User: The target is a DUF4406 domain-containing protein from Treponema peruense, and the binder is a nanobody.

Target: MIDYALAYLVERASEKRKKTVYISGQITGLDEGEYKALFNKAEDVLRQFGYEPVNPATLDETENTKNWSWHDYMKRDIKLICDCDYIYLLPNWRNSKGATFEYMIADALNIPCLNIQDVQEALG

Starting design: QVQLVESGGGLVQAGGSLRLSCAASGFTFSSDMMAWYRQAPGKEREWVAAIGVDGSVAKYADSVKGRFTISRDNAKNTVYLQMNSLKPEDTAVYYCYVLYRRKYWGQGTQVTVSA

Folding the sequences together gives this model.
């Protein structure tokens, strides 16, 4: 029991993990180079500020998504949002049905939207 | 309950310096970025500076680069804004800012820079 409480306290100290941030924005309607540049720029800035970004645009490079429908992407992305501390909305998010749904889901789950002014200015 | 309390404002002549402090409580201070904003009379609130979770990265608005320095002391749950070479256009209410479940602002501290 004593070792138990000590182990718990050590785990609590190590929980100084970085807060995770899901990046949401327009993919459909942009070419691959365009949307990847926007997502990767946001990832870079979030990482500089000490967060752990979750960038869905780069996960496609590590997963077999050739036959994925829009709903397959949404299901994957909703799972990622559920595990994040924050969501970050790219400036173009209102142009995207997927990003709009992601915002609505995050809001319903009390996952706050991170508002970093520097990221907003860098992305134009 | 999140609380942000700014202090250190006052009246200073142009070219002078002030150091603002923001004492934070009610959240895990070291886990989130902090920022300073300001609002001049008749203007919208504008971003001034931001600092990352461990203090190693800081960013500034162009109007204050080279004159202002943001810092944080995570042991004291305090963020600072050192303001040097102050100008009359720096006159504003300065606000501390953090996102924790929702946006939180302090009450503000008045900085007035006389010509």

How does the starting design sit?

Expert: Every structure and binding outcome here comes from computation, not from experiment. Numbering is sequential along each chain, with no antibody scheme.

The nanobody covers two neighboring, largely nonpolar patches. At one, its CDR1 residue M33 lies against target F49, Y51 and I116 and makes a backbone hydrogen bond to Y51. In CDR2, V53 bonds backbone to backbone with target F49, A50 and K59 touch that same residue, and V57 meets target Q48. At the other, CDR3 residue L99 rests on target Y86 and L114, while its backbone and binder D32 both hydrogen bond to Y86. Around these patches, binder S31 meets target K19, and framework W47 covers target Q117, D118 and E121.

This design is the first baseline, and only a step that improves on the baseline is carried forward.

User: What do G52E and V53R do in CDR2?

Expert: Predicted affinity falls sharply. Binder G52 sits just within reach of target F49, beside the backbone bond from V53. The variant cannot be placed reliably, so its contacts are unknown, but two long, charged side chains may crowd this close approach.

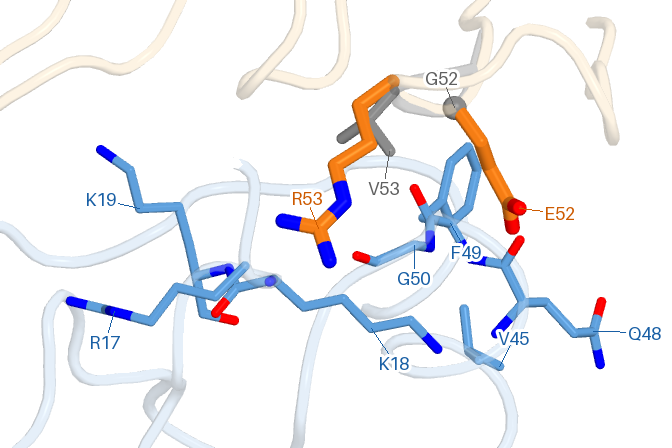
G52E and V53R overlaid on the earlier pose near target Q48, F49 and G50, with old side chains gray, new ones orange and target residues blue. Throughout, dashed lines are the polar contacts of just the one model drawn; the text goes by what most predictions agree on, which may be fewer bonds.

User: And V53A with R101Y?

Expert: Predicted binding is about the same, so the baseline stays. A53 keeps the backbone bond to target F49 but loses contact with G50. Where R101 only grazes target N110 and P112, Y101 lies against K19 and D85 and bonds through its backbone to Y86. These added contacts bring the pair no net gain.

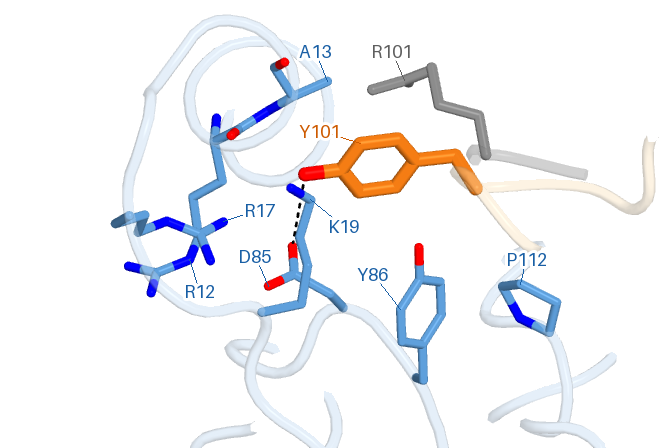
R101Y near target K19, D85 and Y86, with the old binder overlaid on the new pose.

User: What about D32Y and V53T?

Expert: Predicted affinity rises, and both replacements enter the baseline. Y32 trades the aspartate's hydrogen bond to target Y86 for packing against both K19 and Y86. T53 keeps valine's contacts, while binder T28 reaches target E15 and K16, and binder S31 bonds to the E15 backbone. A ring plausibly suits the lysine's hydrocarbon stem and the neighboring tyrosine, though neither replacement is tested alone.

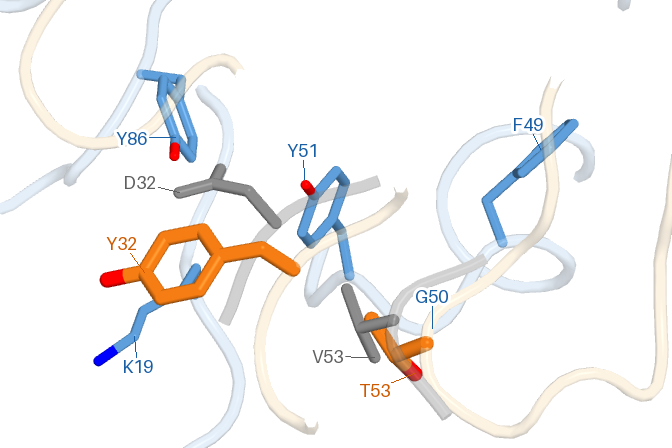
D32Y and V53T with target K19, F49, G50 and Y86.

User: How do T53L and R101G fare?

Expert: They are computed to be strongly unfavorable. In the baseline, T53 fits against target F49 and G50, while R101 hardly reaches target P112. No dependable pose emerges for the variant. Leucine may be too large there, or glycine may loosen CDR3.

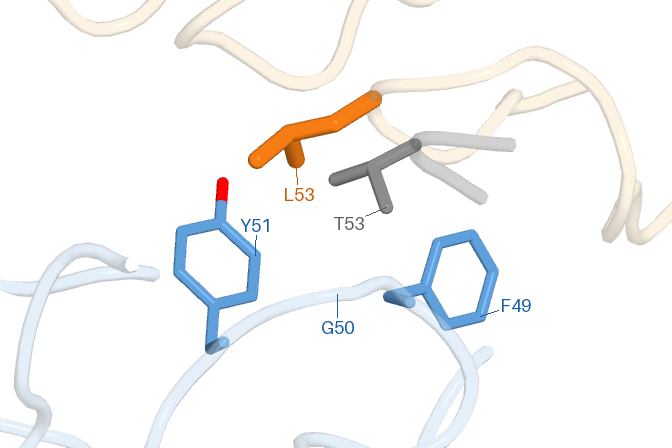
T53L beside target F49, G50 and Y51.

User: What happens with Y32E and V57I?

Expert: This step is predicted to impair binding. E32 still touches target K19 and Y86 and adds a hydrogen bond to Y86, and I57 keeps valine's contacts with target Q48 and F49. Elsewhere, binder M33 gains target I116, but contacts with target K16, D118 and A122 disappear. The new bond may not repay the loss of the ring and those outer contacts.

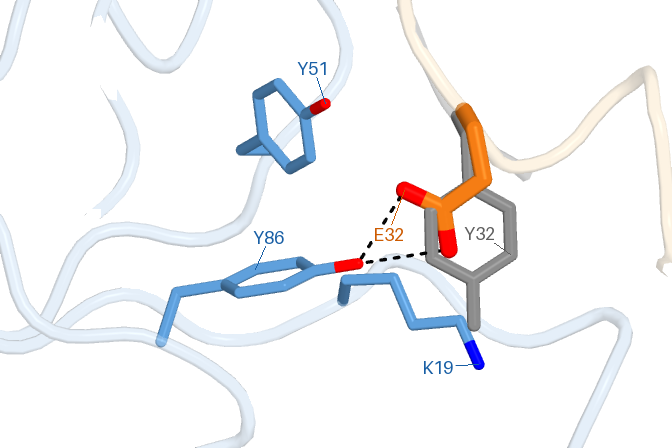
Y32E beside target K19, Y51 and Y86.

User: And S31I with T53S?

Expert: Predicted affinity drops steeply, and the binder's placement becomes uncertain. Isoleucine removes the hydroxyl of S31, a residue that bonds to the target E15 backbone, and serine removes a methyl group near target G50. Either loss could matter.

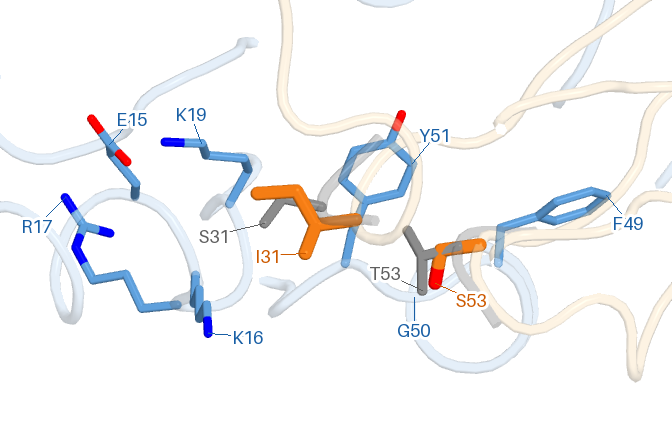
S31I and T53S with target E15, K19, F49 and G50.

User: What do V57T and Y100T do?

Expert: The pair is computed to be favorable and becomes the baseline. T57 retains valine's packing against target Q48 and F49 and adds a hydrogen bond to the Q48 backbone. T100 loses the tyrosine's backbone bond to target Y86 and only skims Y86 and P112. Threonine at 57, valine's shape with a hydroxyl, is a plausible source of the gain, but the two effects are not separated.

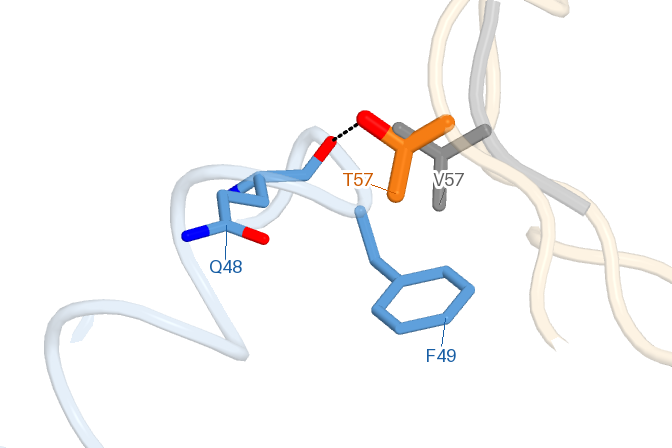
V57T beside target Q48 and F49.

User: How about S31N and T57D?

Expert: They are predicted to impair binding severely, leaving no trustworthy pose. In this baseline, S31 touches target K19 and T57 bonds to the target Q48 backbone. If threonine donates that bond to a carbonyl, aspartate could not stand in for it and would also bring charge beside target F49.

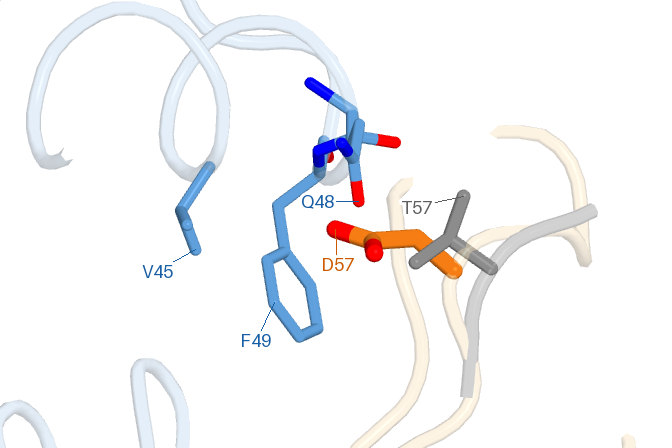
T57D overlaid on the earlier pose near target V45, Q48 and F49.

User: What follows from Y32Q and L99R?

Expert: A large fall in predicted affinity. Q32 hydrogen bonds to target Y86 but lacks the ring's packing. R99 keeps the backbone bond to Y86 and adds a bond to the target C113 backbone, yet loses leucine's packing against target Y86, P112 and L114. New polar bonds seem a poor exchange for nonpolar contact here.

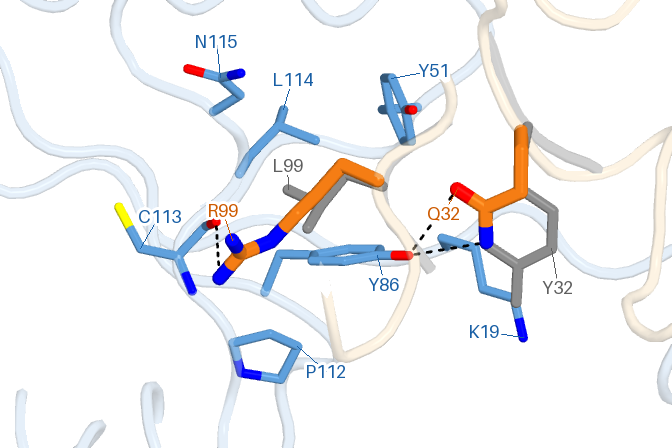
Y32Q and L99R with target K19, Y86, C113 and L114.

User: And K59I with R101T?

Expert: Predicted affinity holds about level, and neither is kept. I59 retains the lysine's contact with target F49 and adds D118 and A122, while T101, like arginine, only brushes target P112. The contacts do not explain why the wider packing brings no benefit.

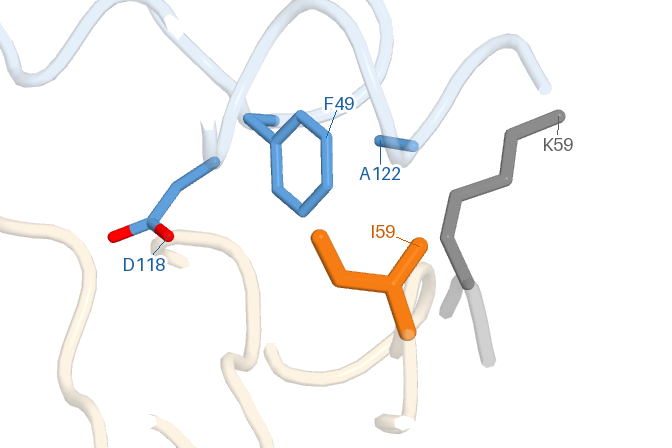
K59I beside target F49, D118 and A122.

User: What about G52V and L99F?

Expert: This step is computed to be highly unfavorable, with no reliable complex to inspect. Both replacements add bulk, one where glycine approaches target F49 and the other where leucine fits among target Y86, P112 and L114. Being nonpolar is apparently not enough at one or both sites.

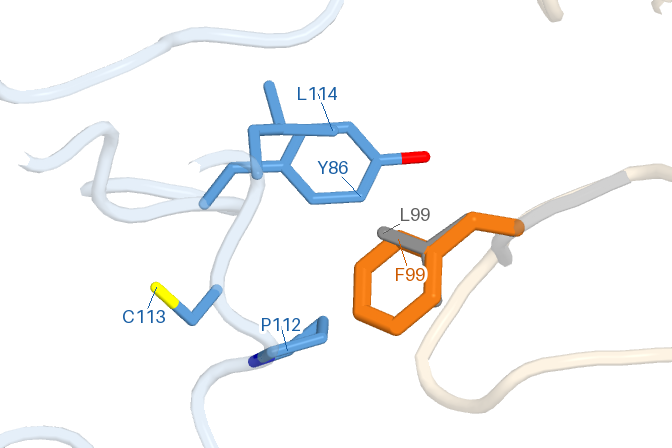
L99F overlaid on the earlier pose near target Y86, P112 and L114.

User: How do Y32E and T100Y compare with the baseline?

Expert: Predicted affinity falls. E32 exchanges the ring's packing for a salt bridge to target K19 and a hydrogen bond to Y86. The restored Y100 makes only glancing contact with those residues, and binder W47 loses target E121. Both steps containing Y32E lose ground, suggesting that packing serves this position better than charge pairing.

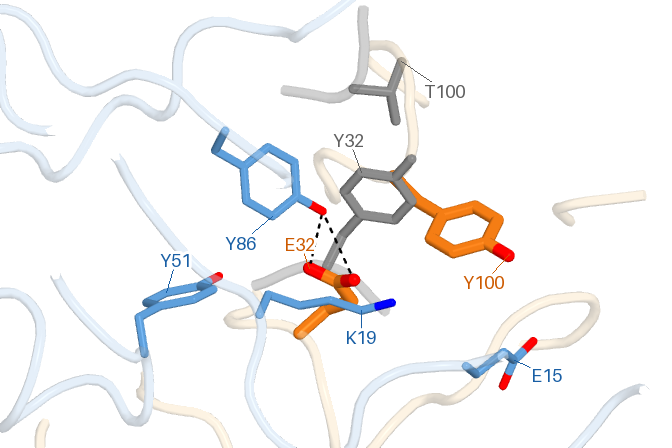
Y32E and T100Y with target E15, K19 and Y86.

User: What do M33Y and T57S do?

Expert: They are predicted to impair binding greatly, and the variant has no well-defined placement. Flexible M33 nestles against target F49 and Y51, where a rigid ring may not fit. Serine keeps a hydroxyl at 57 but drops a methyl group that may help cover target Q48 and F49.

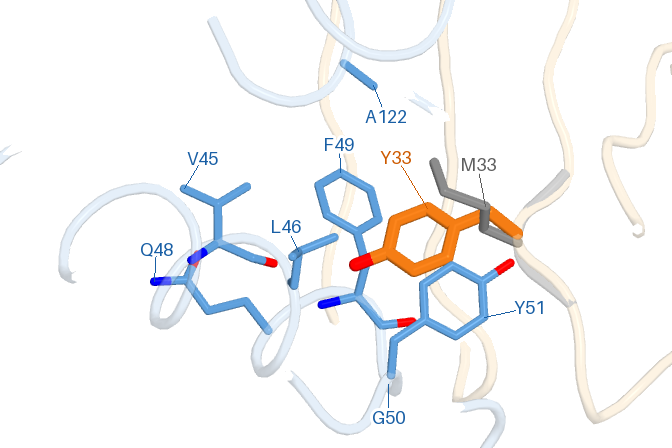
M33Y overlaid on the earlier pose near target F49, G50 and Y51.

User: And T57E with L99Y?

Expert: Predicted affinity falls far below the baseline. With no credible pose, the cause is uncertain. Glutamate may forfeit threonine's bond to the target Q48 backbone, and tyrosine may overfill leucine's place among target Y86, P112 and L114.

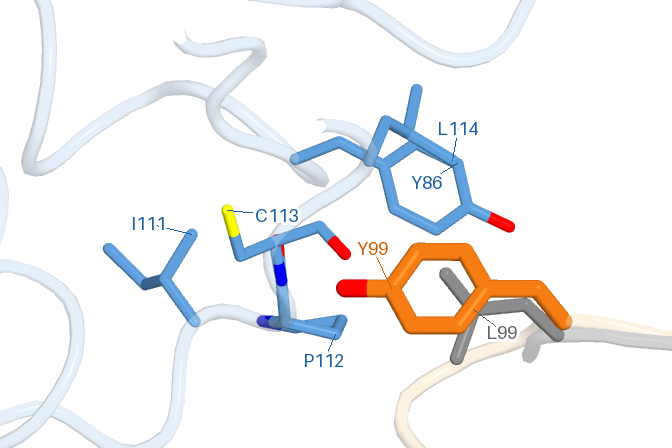
L99Y overlaid on the earlier pose near target Y86, P112 and L114.

User: What happens with G52F and L99M?

Expert: The computed effect is very unfavorable, and the new contacts cannot be assigned. Methionine is a fairly mild substitute for leucine against target Y86 and L114, whereas phenylalanine adds a whole ring near target F49. Crowding at binder position 52 would fit the glutamate and valine steps too, though each includes another replacement.

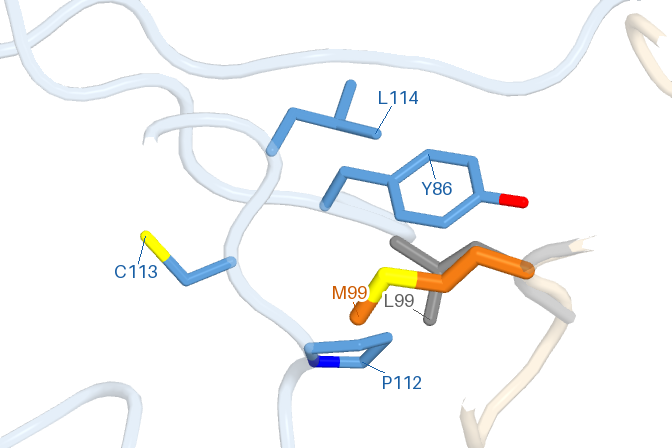
L99M overlaid on the earlier pose near target Y86, P112 and L114.

User: How about Y32I and Y97K?

Expert: Predicted binding is essentially unchanged, so the baseline stands. The pose shifts, with I32 against target Y86 and L114 instead of K19 and Y86. Binder L99 swaps its backbone bond to Y86 for one to target N115, and the backbone of binder S31 takes up Y86. Neither residue at binder position 97 holds a steady contact. A nonpolar side chain at 32 seems tolerable, at least in this altered arrangement.

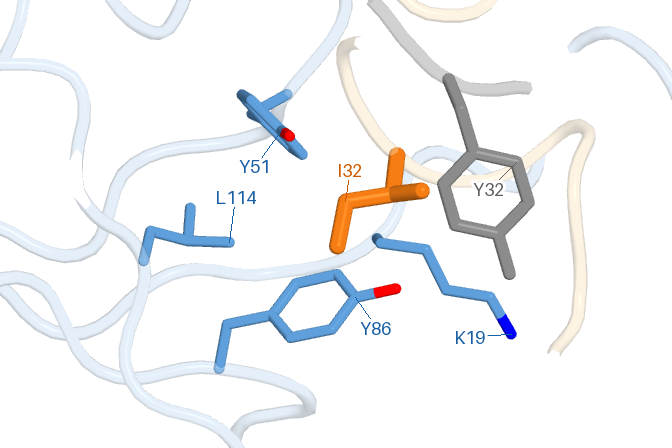
Y32I beside target K19, Y86 and L114.

User: And L99R with R101S?

Expert: Predicted affinity falls a long way. R99 bonds to target Y86 and the C113 backbone and still touches P112, but leucine's packing against Y86 and L114 is gone. S101, like arginine, has little contact. Both L99R steps lose that packing, which points toward position 99 as the cause.

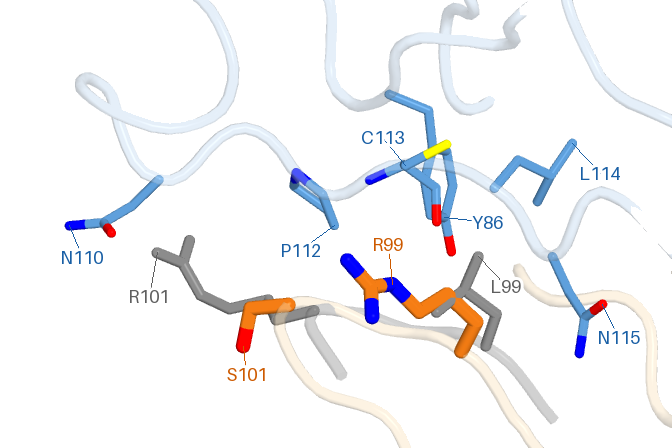
L99R and R101S with target Y86, P112, C113 and L114.

User: What do Y97F and T100L do?

Expert: They are computed to be roughly neutral and are not carried forward. F97 just reaches target D118, where tyrosine has no steady contact, and L100 skims target Y86 and P112 as threonine does. Both positions seem peripheral in this pose.

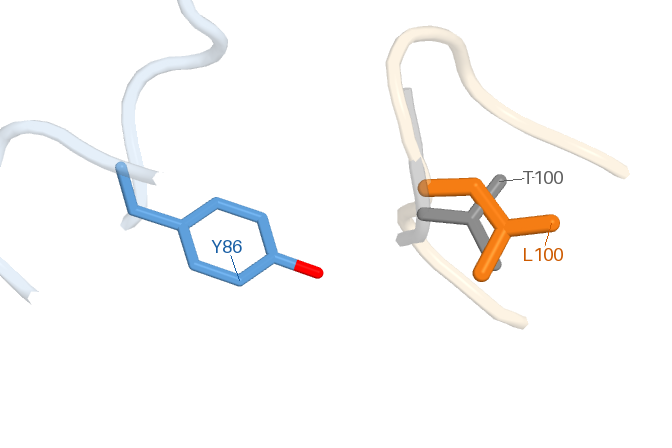
T100L beside target Y86.

User: What about T28D and A50V?

Expert: They are predicted to improve binding, and both join the baseline. D28 turns a faint contact with target K16 into a salt bridge, and V50 rests against target F49, which alanine scarcely reaches in the preceding baseline. Binder Y32 also gains a hydrogen bond to target K19. Charge pairing at the rim and a fuller nonpolar fit may both contribute.

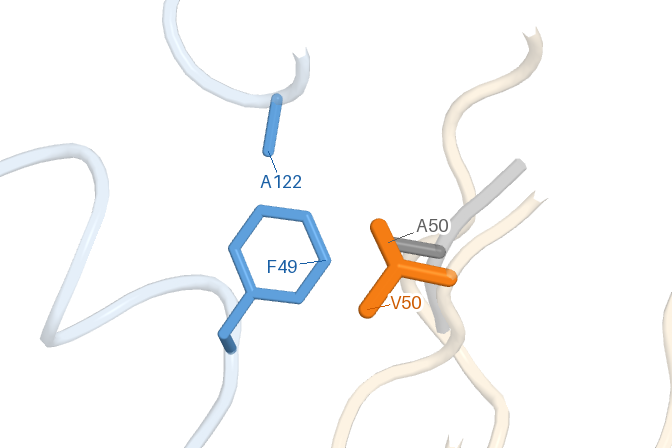
A50V beside target F49 and A122.

User: Which design is best overall?

Expert: The one carrying T28D, D32Y, A50V, V53T, V57T and Y100T. Its predicted binding is far better than the starting design's, and confidence in its modelled interface is moderate.

Final design: QVQLVESGGGLVQAGGSLRLSCAASGFDFSSYMMAWYRQAPGKEREWVAVIGTDGSTAKYADSVKGRFTISRDNAKNTVYLQMNSLKPEDTAVYYCYVLTRRKYWGQGTQVTVSA

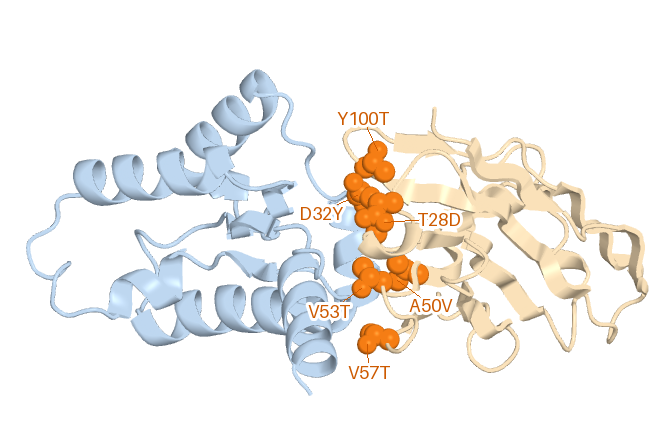
The whole final complex, with the target pale blue, the binder pale orange and side chains that differ from the start as orange spheres.

User: What does this target want from a binder?

Expert: The predictions favor closely fitted nonpolar cover of both patches, although paired replacements make each position's preference an inference. Around target F49 and Y51, that means methionine at binder position 33, valine at 50 and glycine at 52. Threonines at 53 and 57 combine compact packing with hydrogen bonds to the target backbone, the one at 53 made through its own backbone.

Around target Y86, the predictions favor leucine at 99, which also covers target P112 and L114, and tyrosine at 32, which reaches target K19. At the rim, aspartate at 28 pairs with target K16, while binder W47 and K59 meet target E121 and A122. Binder positions 59, 97, 100 and 101 appear to allow some variety.

The predictions argue against adding a side chain at 52, a ring at 33 or 99, long residues at 53, acids at 57 and arginine at 99, and they suggest caution in replacing binder S31. At 32 and 99 especially, they disfavor giving up packing to gain a hydrogen bond or salt bridge.